A protein surface that mixes exposed hydrocarbon with bare backbone makes conflicting demands on a binder. The nonpolar patches need covering, yet any polar group that loses its water in the process needs a new hydrogen-bond partner. The DUF4258 domain-containing protein from Candidatus Woesebacteria poses this problem at a site built from its amino terminus, a helix, several strands and a loop.

The target sequence is: MGVYFPEKTIDKMKRIGLSEAKVSEVLHNGKVVILPSGAEVLVKRYTSYEVGLFYKVNTRSGDYIITHVWKRDRR

The binder is an antibody Fv, which starts as: VH: QVQLQQSGDDLVKPGASVKLSCKASGYSFRVHWIDWIKQRPGQGLEWIGRIHPRRGTIYYNEIFKGKATLTVDISSSTAYIQLSSLSSEDSAVYFCARISPITFSFDYWGQGTSVTVSS VL: DIQMTQSPASLSASVGETVTITCRTSGDIKNKLAWYQQKQGKSPQLLVYNANKLADGVPSRFSGSGSVTQYTLKISSLQPEDFGNYYCQHTYTPRYTFGGGTKVEIK

Computed backbone of the complex, before any changes:
């Protein structure tokens, strides 16, 4: 079992400067946040930025699939 | 601090059912797979199955299908295993354990619950 | 399902010796293998994951190696606290399997 990063997610991570290790840390240690849209996301806050993600679970492989990531500066 | 606190030991009669609990704290319960492991006295570890709390996805070891039923209660951060049609072979210590999405291994274990089936 | 054959079933060794425990798998598990230590009356503890990576807080005298279908846990310079039971486990497919275990006893 593992964490799978679709090509679109990898492309986004490269553009915003996130490693797979950082995203896996957010999956492991992030807090659940309900967005105004009702979407359930994971967010982890760091000193100068925060990282968020959505994930799915593949029912055949058991993998975490990281479908969306973002990074937001905090100043 | 991550903790998995299991319910107290049980003495049960053959043919009965028992439901064991594993209360999680110190981490995002709904995000991490949680598994159950059996250990008979003086024997090795035997994987029973796993459940993903948020998604409800379940995997069973084939030999425990029909014997074990895994459920969760998200609001109380508690995982359950129900064991049915108990026999002497079900006398064991039952552990819950959490999967790390970094290692995909059991990084935290409950203290275990001893189930004794006696006639 | 992947079968795990662990050997030896038991061994006796003295403090300061080096011991090796082997785990063979029925198919290639791509280094998705964990090792656990269980002391008598306690819950298991993770030692090694992904075949050769030490878990946090595990002494460097523990090391994992191997690939494909054959994996090894090595304990160098055995200490009194190292006696107990050791288990391998694959993490490759969603249905995990443990090895049969190895009891390490004081000689």
């Amino acid at each position: 079992m593992g964490v799978y990063f679709p090509e679109k997610t990898i492309d986004k991570m490269k553009r915003i400067g996130l490693s797979e290790a950082k995203v896996s840390e957010v999956l492991h240690n992030g807090k659940v946040v309900i967005l105004p849209s009702g979407a359930e996301v994971l967010v982890k806050r760091y000193t100068s930025y925060e990282v968020g993600l959505f994930y799915k679970v593949n029912t055949r492989s058991g993998d975490y699939i990281i479908t969306h990531v973002w990074k937001r500066d905090r100043r | 601090q991550v903790q998995l606190q299991q319910s107290g030991d049980d003495l049960v009669k053959p043919g009965a059912s028992v439901k064991l609990s594993c209360k999680a704290s110190g981490y995002s319960f709904r995000v991490h797979w949680i598994d159950w492991i059996k250990q008979r006295p003086g024997q090795g570890l035997e994987w029973i199955g796993r459940i993903h709390p948020r998604r409800g996805t379940i995997y069973y070891n084939e030999i425990f299908k029909g014997k074990a039923t895994l459920t969760v209660d998200i609001s109380s951060s508690t995982a359950y295993i129900q064991l049915s049609s108990l026999s002497s072979e079900d006398s064991a210590v039952y552990f819950c354990a959490r999967i790390s999405p970094i290692t995909f291994s059991f990084d935290y274990w409950g203290q275990g619950t001893s189930v004794t089936v006696s006639s | 399902d992947i079968q795990m054959t662990q050997s030896p079933a038991s061994l006796s060794a003295s403090v300061g010796e080096t011991v090796t425990i082997t785990c063979r798998t029925s198919g290639d598990i791509k280094n998705k293998l964990a090792w656990y230590q269980q002391k008598q009356g306690k819950s298991p503890q993770l030692l090694v994951y992904n075949a050769n990576k030490l878990a946090d807080g595990v002494p460097s005298r523990f090391s994992g190696s191997g690939s494909v279908t054959q994996y090894t846990l090595k304990i160098s310079s055995l200490q009194p606290e190292d006696f107990g039971n050791y288990y391998c486990q694959h993490t490759y497919t969603p249905r995990y399997t443990f090895g049969g275990g190895t009891k390490v006893e004081i000689k």

Residues are numbered sequentially along each chain. Those of the binder are called heavy or light, and all others belong to the target. Every structure here is computed, and every verdict on binding is a prediction drawn from a modeled interface, with nothing measured.

At the outset, heavy CDR-H1 and CDR-H2 lie against the target's strands and the loop around Thr59. CDR-H3 reaches from helical His28 to the amino terminus, where the light chain closes around Met1. Each round edits the template, meaning the best design so far, and is judged against it.

With heavy Pro101→Asp/Phe104→Tyr, the binder may well bind the target far less avidly. In the template, heavy Pro101 rests against Leu27, His28 and Tyr64, while heavy Phe104 covers Met1, Gly2, Val3 and Tyr64. The variant has no reliable pose, so its contacts are unknown. A carboxylate in place of the proline ring would plausibly be costly to bury among these neighbors.

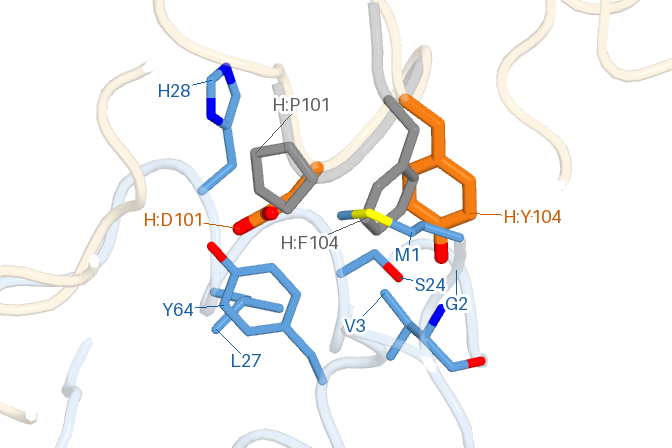
Heavy Pro101→Asp/Phe104→Tyr is laid onto the template's pose near Met1, Val3, Leu27, His28 and Tyr64, with old side chains gray, new ones orange and target residues blue. Throughout, dashed lines are the polar contacts of just the one model drawn; the description keeps to bonds found in a majority of the models.

Modeling heavy Phe104→Tyr/light Pro94→Ser suggests poorer binding. The tyrosine still covers the first residues of the target and hydrogen-bonds to the Val3 backbone, but it leaves Tyr64. Light Ser94 only grazes Met1 and Ser61, against which the proline was packed. The new hydrogen bond apparently fails to repay the lost packing.

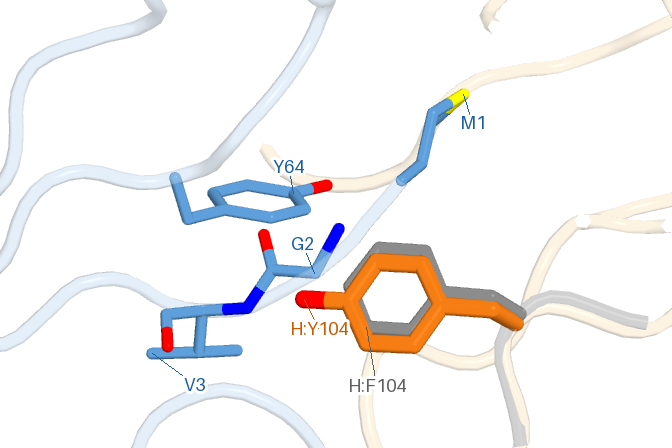
Heavy Phe104→Tyr is shown with Met1, Gly2, Val3 and Tyr64.

The predicted outcome of heavy Arg50→Lys/Asp107→Gly is a greatly destabilized complex. Heavy Arg50 lies against Met1, whereas heavy Asp107, in CDR-H3, scarcely reaches the target at His28. Lysine keeps the charge but lacks the flat guanidinium group, and glycine may loosen the loop. With no dependable pose for the variant, neither explanation can be checked.

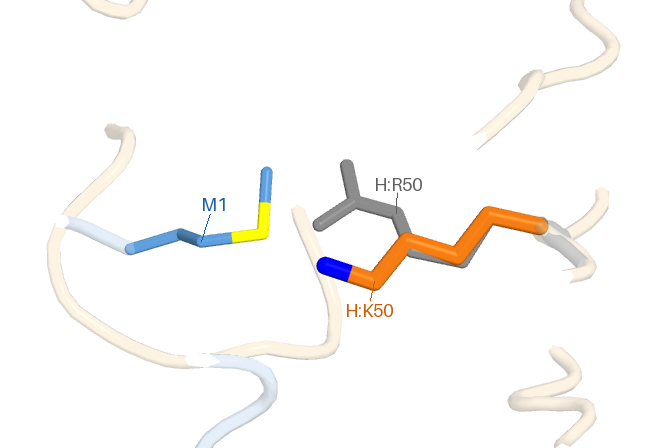
Heavy Arg50→Lys is shown beside Met1.

When heavy Trp33→Met/Ile102→Ser is modeled, the complex is strongly destabilized. The indole spans Met1, Val57, Gly62 and Tyr64, but methionine holds only Val57 and Tyr64. Serine gives up most of the isoleucine's contact with His28, and light Lys32 loses its hydrogen bond to the Met1 backbone. Both edits shrink a nonpolar surface, so either could be responsible.

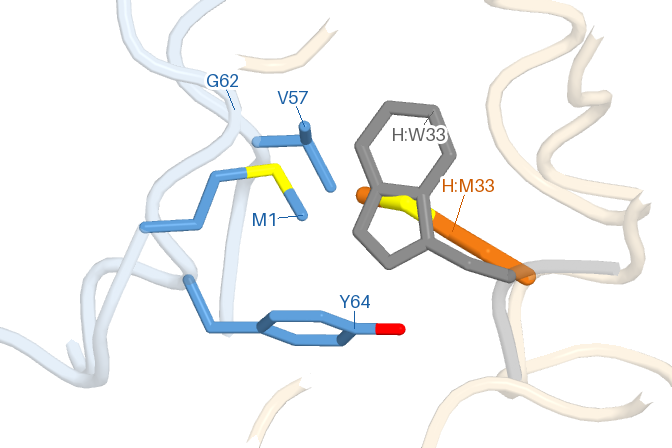
Heavy Trp33→Met is shown with Met1, Val57, Gly62 and Tyr64.

For the heavy Arg55→Lys/Ser100→His variant, computed binding is weaker than the template's. Lysine stays against Val57 but drops the arginine's hydrogen bond to the Tyr55 backbone. Histidine packs and hydrogen-bonds with His28, which serine hardly touched. However, heavy Ile102 loses its own hold on His28 and the light Lys32 bond disappears, suggesting that the added bulk disturbs existing contacts.

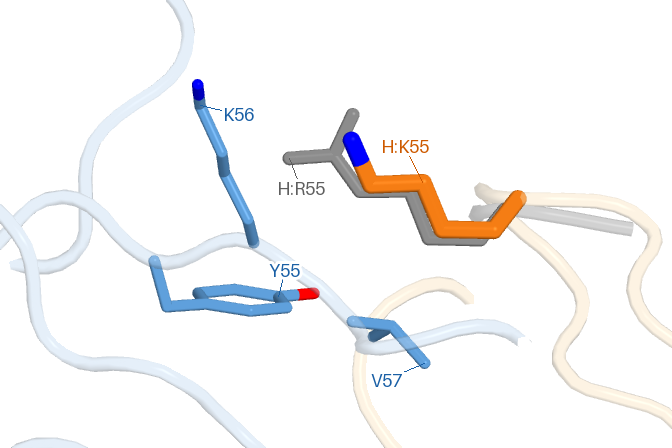
Heavy Arg55→Lys is shown with Tyr55, Lys56 and Val57.

With heavy Ser100→Phe/Phe104→Tyr, predicted binding worsens. The new phenyl ring meets His28, and CDR-H1 gains hydrogen bonds involving the Leu27 backbone and Tyr64. Heavy Tyr104, though, keeps only Met1 and Gly2, releasing Val3 and Tyr64, and light Lys32 again lets go. Filling space beside His28 does not seem to offset a looser fit at the amino terminus.

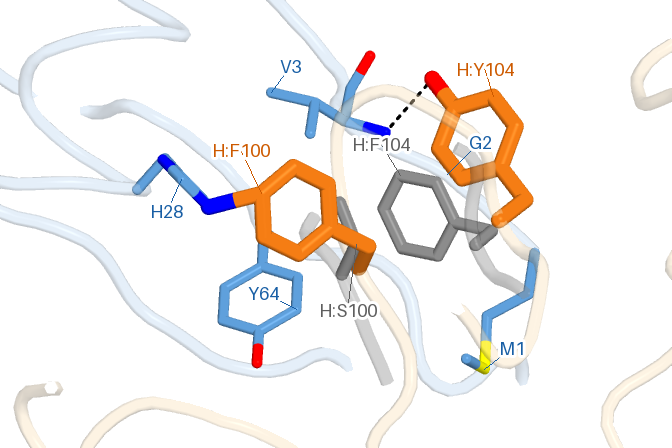
Heavy Ser100→Phe/Phe104→Tyr is shown with Met1, Gly2, Val3, His28 and Tyr64.

Given heavy Tyr59→Glu/light Tyr92→Asn, the binder is expected to bind less avidly. Heavy Tyr59 lies on Gly62 and hydrogen-bonds to the backbone of Thr59 and Gly62, while glutamate merely brushes that loop. Light Asn92 preserves its hydrogen bond with Met1, which runs between backbones. The loss of the heavy-chain tyrosine is the likelier cause, although heavy Arg50, heavy Phe104 and light Lys32 also shed contacts.

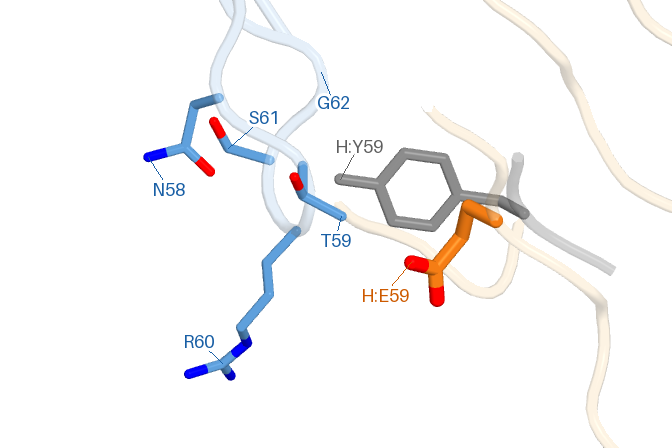
Heavy Tyr59→Glu is shown with the target segment from Asn58 to Gly62.

Modeling heavy Tyr59→Arg/Ser100→Arg suggests much poorer binding. Heavy Arg59 finds the Arg60 backbone but abandons the tyrosine's contacts with Thr59 and Gly62. Heavy Arg100 settles against His28, while heavy His52 leaves Tyr64 and light Lys32 loses its bond. Neither charge has improved on tyrosine at heavy 59, perhaps because a flexible chain cannot hold a polar group in place as a ring does.

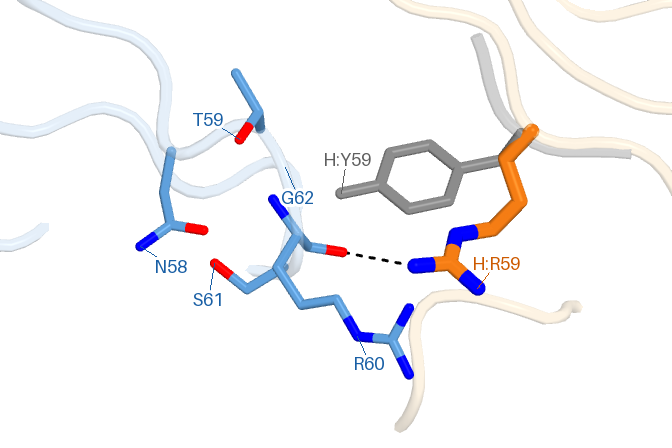
Heavy Tyr59→Arg is shown with the target segment from Asn58 to Gly62.

The predicted effect of heavy Arg30→Tyr/light Thr93→Ile is severe destabilization. Heavy Arg30 packs against Val32 and forms a salt bridge with Glu40, which tyrosine cannot reproduce. Light Thr93 makes only a glancing contact with Met1. The lost ion pair is the natural suspect, but the variant's pose is too uncertain to confirm it.

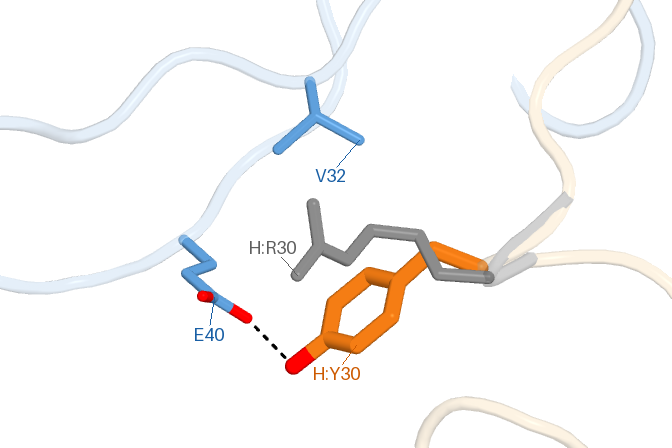
Heavy Arg30→Tyr is shown with Val32 and Glu40.

When heavy Arg55→Ile/Ile102→Leu is modeled, the complex is stabilized. Isoleucine offers Val57 a wholly nonpolar partner, and the hydrogen bond to the Tyr55 backbone passes to heavy Arg54. Leucine, branching farther from the backbone than isoleucine, keeps His28 and also reaches Ser24. These matches appear to outweigh some lost packing at Val32, Gly62 and Tyr64, though their shares cannot be separated. Both edits enter the template.

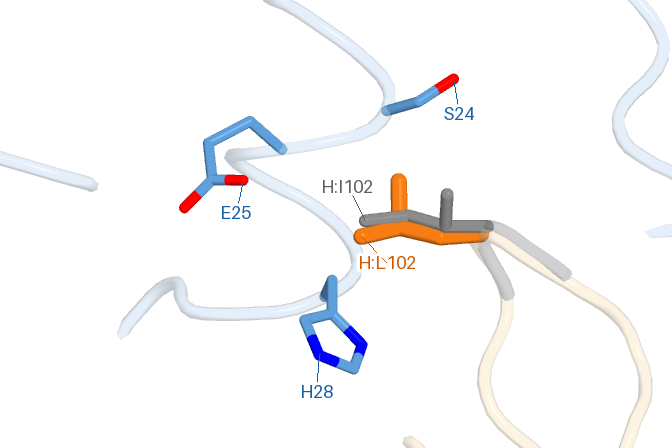
Heavy Ile102→Leu is shown with Ser24, Glu25 and His28.

For the heavy Trp33→Tyr/light Pro94→Ala variant, computed binding is stronger than the template's. Here the tryptophan covers Val57, Gly62 and Tyr64. Tyrosine trades Val57 for Met1 and adds a hydrogen bond to the Gly62 backbone, so it plausibly supplies both a flat face and a well-placed donor. Heavy His52 shifts from Val57 to Tyr64 and hydrogen-bonds to Tyr55. Light Ala94 loses the proline's packing on Ser61, and its contacts offer no clear reason for a gain. This pair is also carried forward.

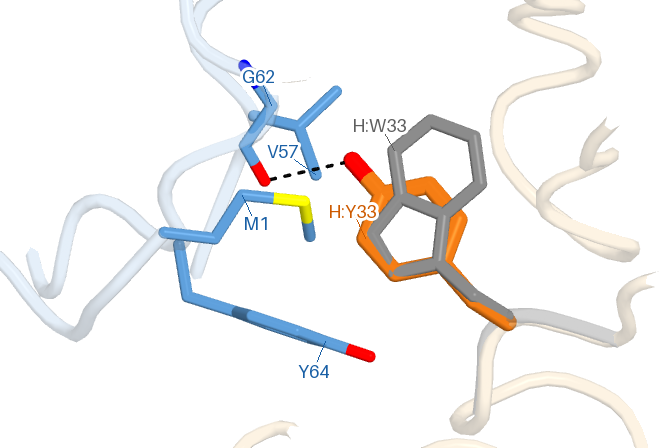
Heavy Trp33→Tyr is shown with Met1, Val57, Gly62 and Tyr64.

With heavy Arg54→Gln/Phe104→Leu, predicted binding worsens sharply. Glutamine hydrogen-bonds to Tyr55 but forfeits the arginine's packing and its salt bridge with Glu40. Leucine retains Met1 and Gly2 without reaching Val3 or Tyr64. The round thus removes both an ion pair and an aromatic link across the site, and cannot alone tell which matters more.

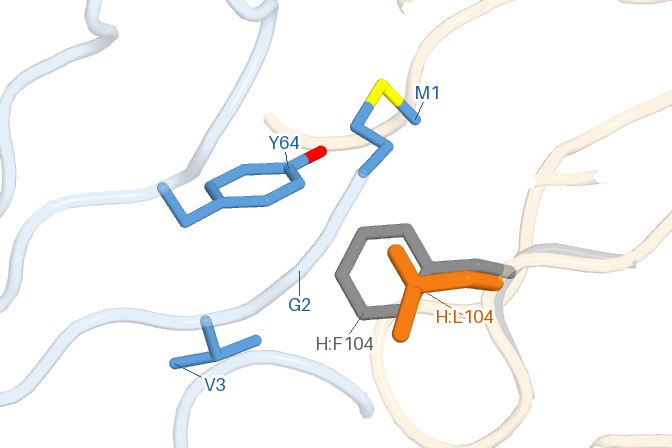
Heavy Phe104→Leu is shown with Met1, Gly2, Val3 and Tyr64.

Carrying heavy Arg54→Gly/Thr57→Ile, the binder may well bind about as before. Glycine makes no lasting contact, so the salt bridge from this position goes, along with its hold on Tyr55. Isoleucine packs against Thr59 as threonine did. Unless that edit quietly compensates, heavy Arg54 is dispensable, perhaps because heavy Arg30 also pairs with Glu40. This points toward heavy Leu104 as the main liability of the previous round. The template stays as it is.

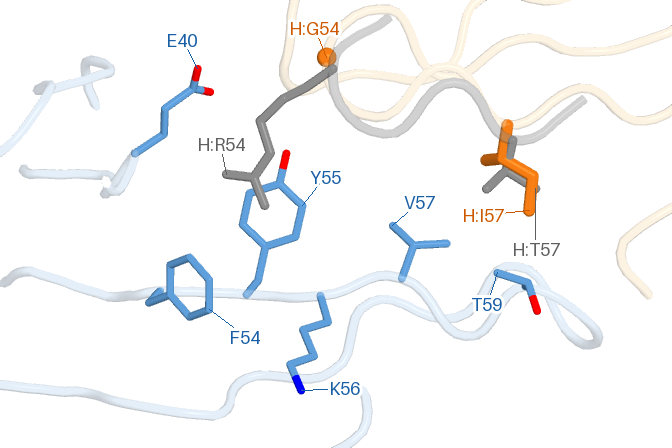
Heavy Arg54→Gly/Thr57→Ile is shown with Glu40, Tyr55, Val57 and Thr59.

Modeling heavy Ile99→Val/light Tyr92→Lys suggests essentially unchanged binding. Neither residue at heavy 99 engages the target steadily. Light Lys92 keeps the backbone hydrogen bond with Met1, as tyrosine and asparagine do, so that bond seems indifferent to the side chain. Some packing on Met1 and Thr59 lapses elsewhere without evident cost, and the edits are not adopted.

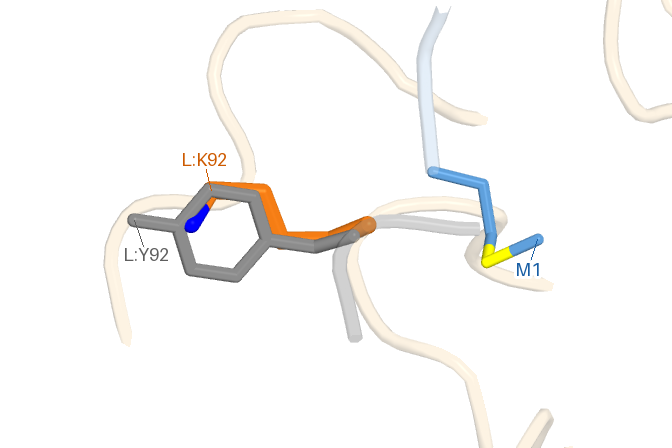
Light Tyr92→Lys is shown beside Met1.

The predicted outcome of heavy Tyr33→Met/Tyr59→Asp is a much less stable complex. Methionine keeps Gly62 and Tyr64 but loses Met1 and the hydrogen bond to Gly62. Aspartate falls out of contact, whereas heavy Tyr59 in this template bonds to the backbone of Asn58, Thr59 and Gly62. The light Lys32 bond goes too. Removing both phenols probably leaves the target loop with too little to hold it.

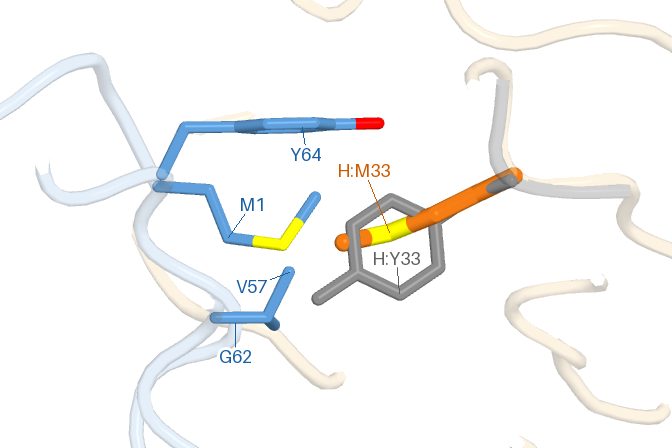
Heavy Tyr33→Met is shown with Met1, Val57, Gly62 and Tyr64.

When heavy Ile55→Pro/light Tyr96→Asp is modeled, the complex is destabilized. Proline still meets Val57, but heavy His52 leaves Tyr55 for Val57 and a hydrogen bond to Tyr64, and heavy Arg54 loses the Tyr55 backbone. This may reflect a reshaped CDR-H2. Light Asp96 gives up the tyrosine's packing on Met1, replacing a ring with a charge poorly suited to a thioether.

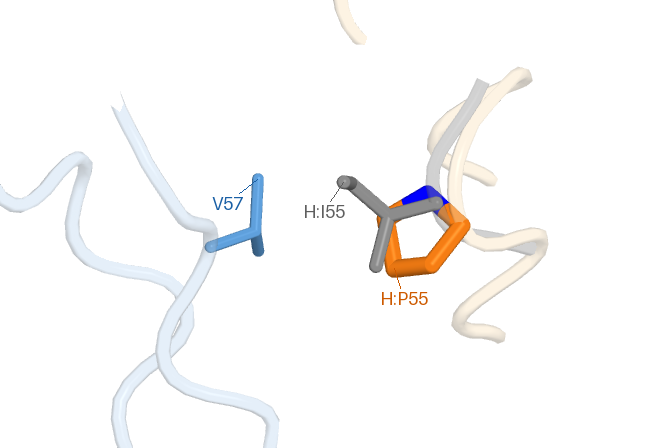
Heavy Ile55→Pro is shown beside Val57.

The best design overall therefore carries heavy Trp33→Tyr/Arg55→Ile/Ile102→Leu and light Pro94→Ala. It has a confidently modeled interface and is predicted to bind far better than the starting antibody.

Its sequence is: VH: QVQLQQSGDDLVKPGASVKLSCKASGYSFRVHYIDWIKQRPGQGLEWIGRIHPRIGTIYYNEIFKGKATLTVDISSSTAYIQLSSLSSEDSAVYFCARISPLTFSFDYWGQGTSVTVSS VL: DIQMTQSPASLSASVGETVTITCRTSGDIKNKLAWYQQKQGKSPQLLVYNANKLADGVPSRFSGSGSVTQYTLKISSLQPEDFGNYYCQHTYTARYTFGGGTKVEIK

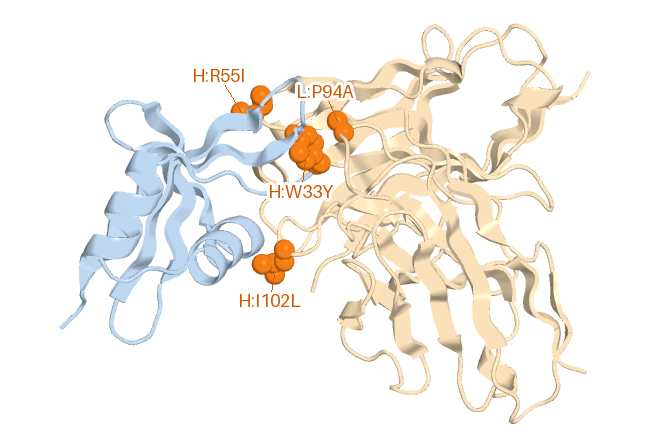
The final complex is shown with the target pale blue, the binder pale orange and the side chains that differ from the start as orange spheres.

Because every edit is tested in a pair, the preferences of single positions remain inferences. The predictions favor a binder that encloses Met1 and covers Tyr64 with rings: phenylalanine at heavy 104, proline at heavy 101, and tyrosine at heavy 33 and light 96, with heavy Arg50 kept alongside Met1. They favor tyrosine at heavy 33 and 59 for bonding to the backbone around Gly62, isoleucine at heavy 55 against Val57, leucine at heavy 102 against Ser24 and His28, and arginine at heavy 30 opposite Glu40. Light Lys32 is best left able to reach the Met1 backbone, while heavy 54, 57 and 99 and light 92 appear more forgiving. The predictions disfavor bulk at heavy 100, tyrosine or leucine at heavy 104, methionine at heavy 33, and charged side chains in place of the rings at heavy 59, heavy 101 and light 96.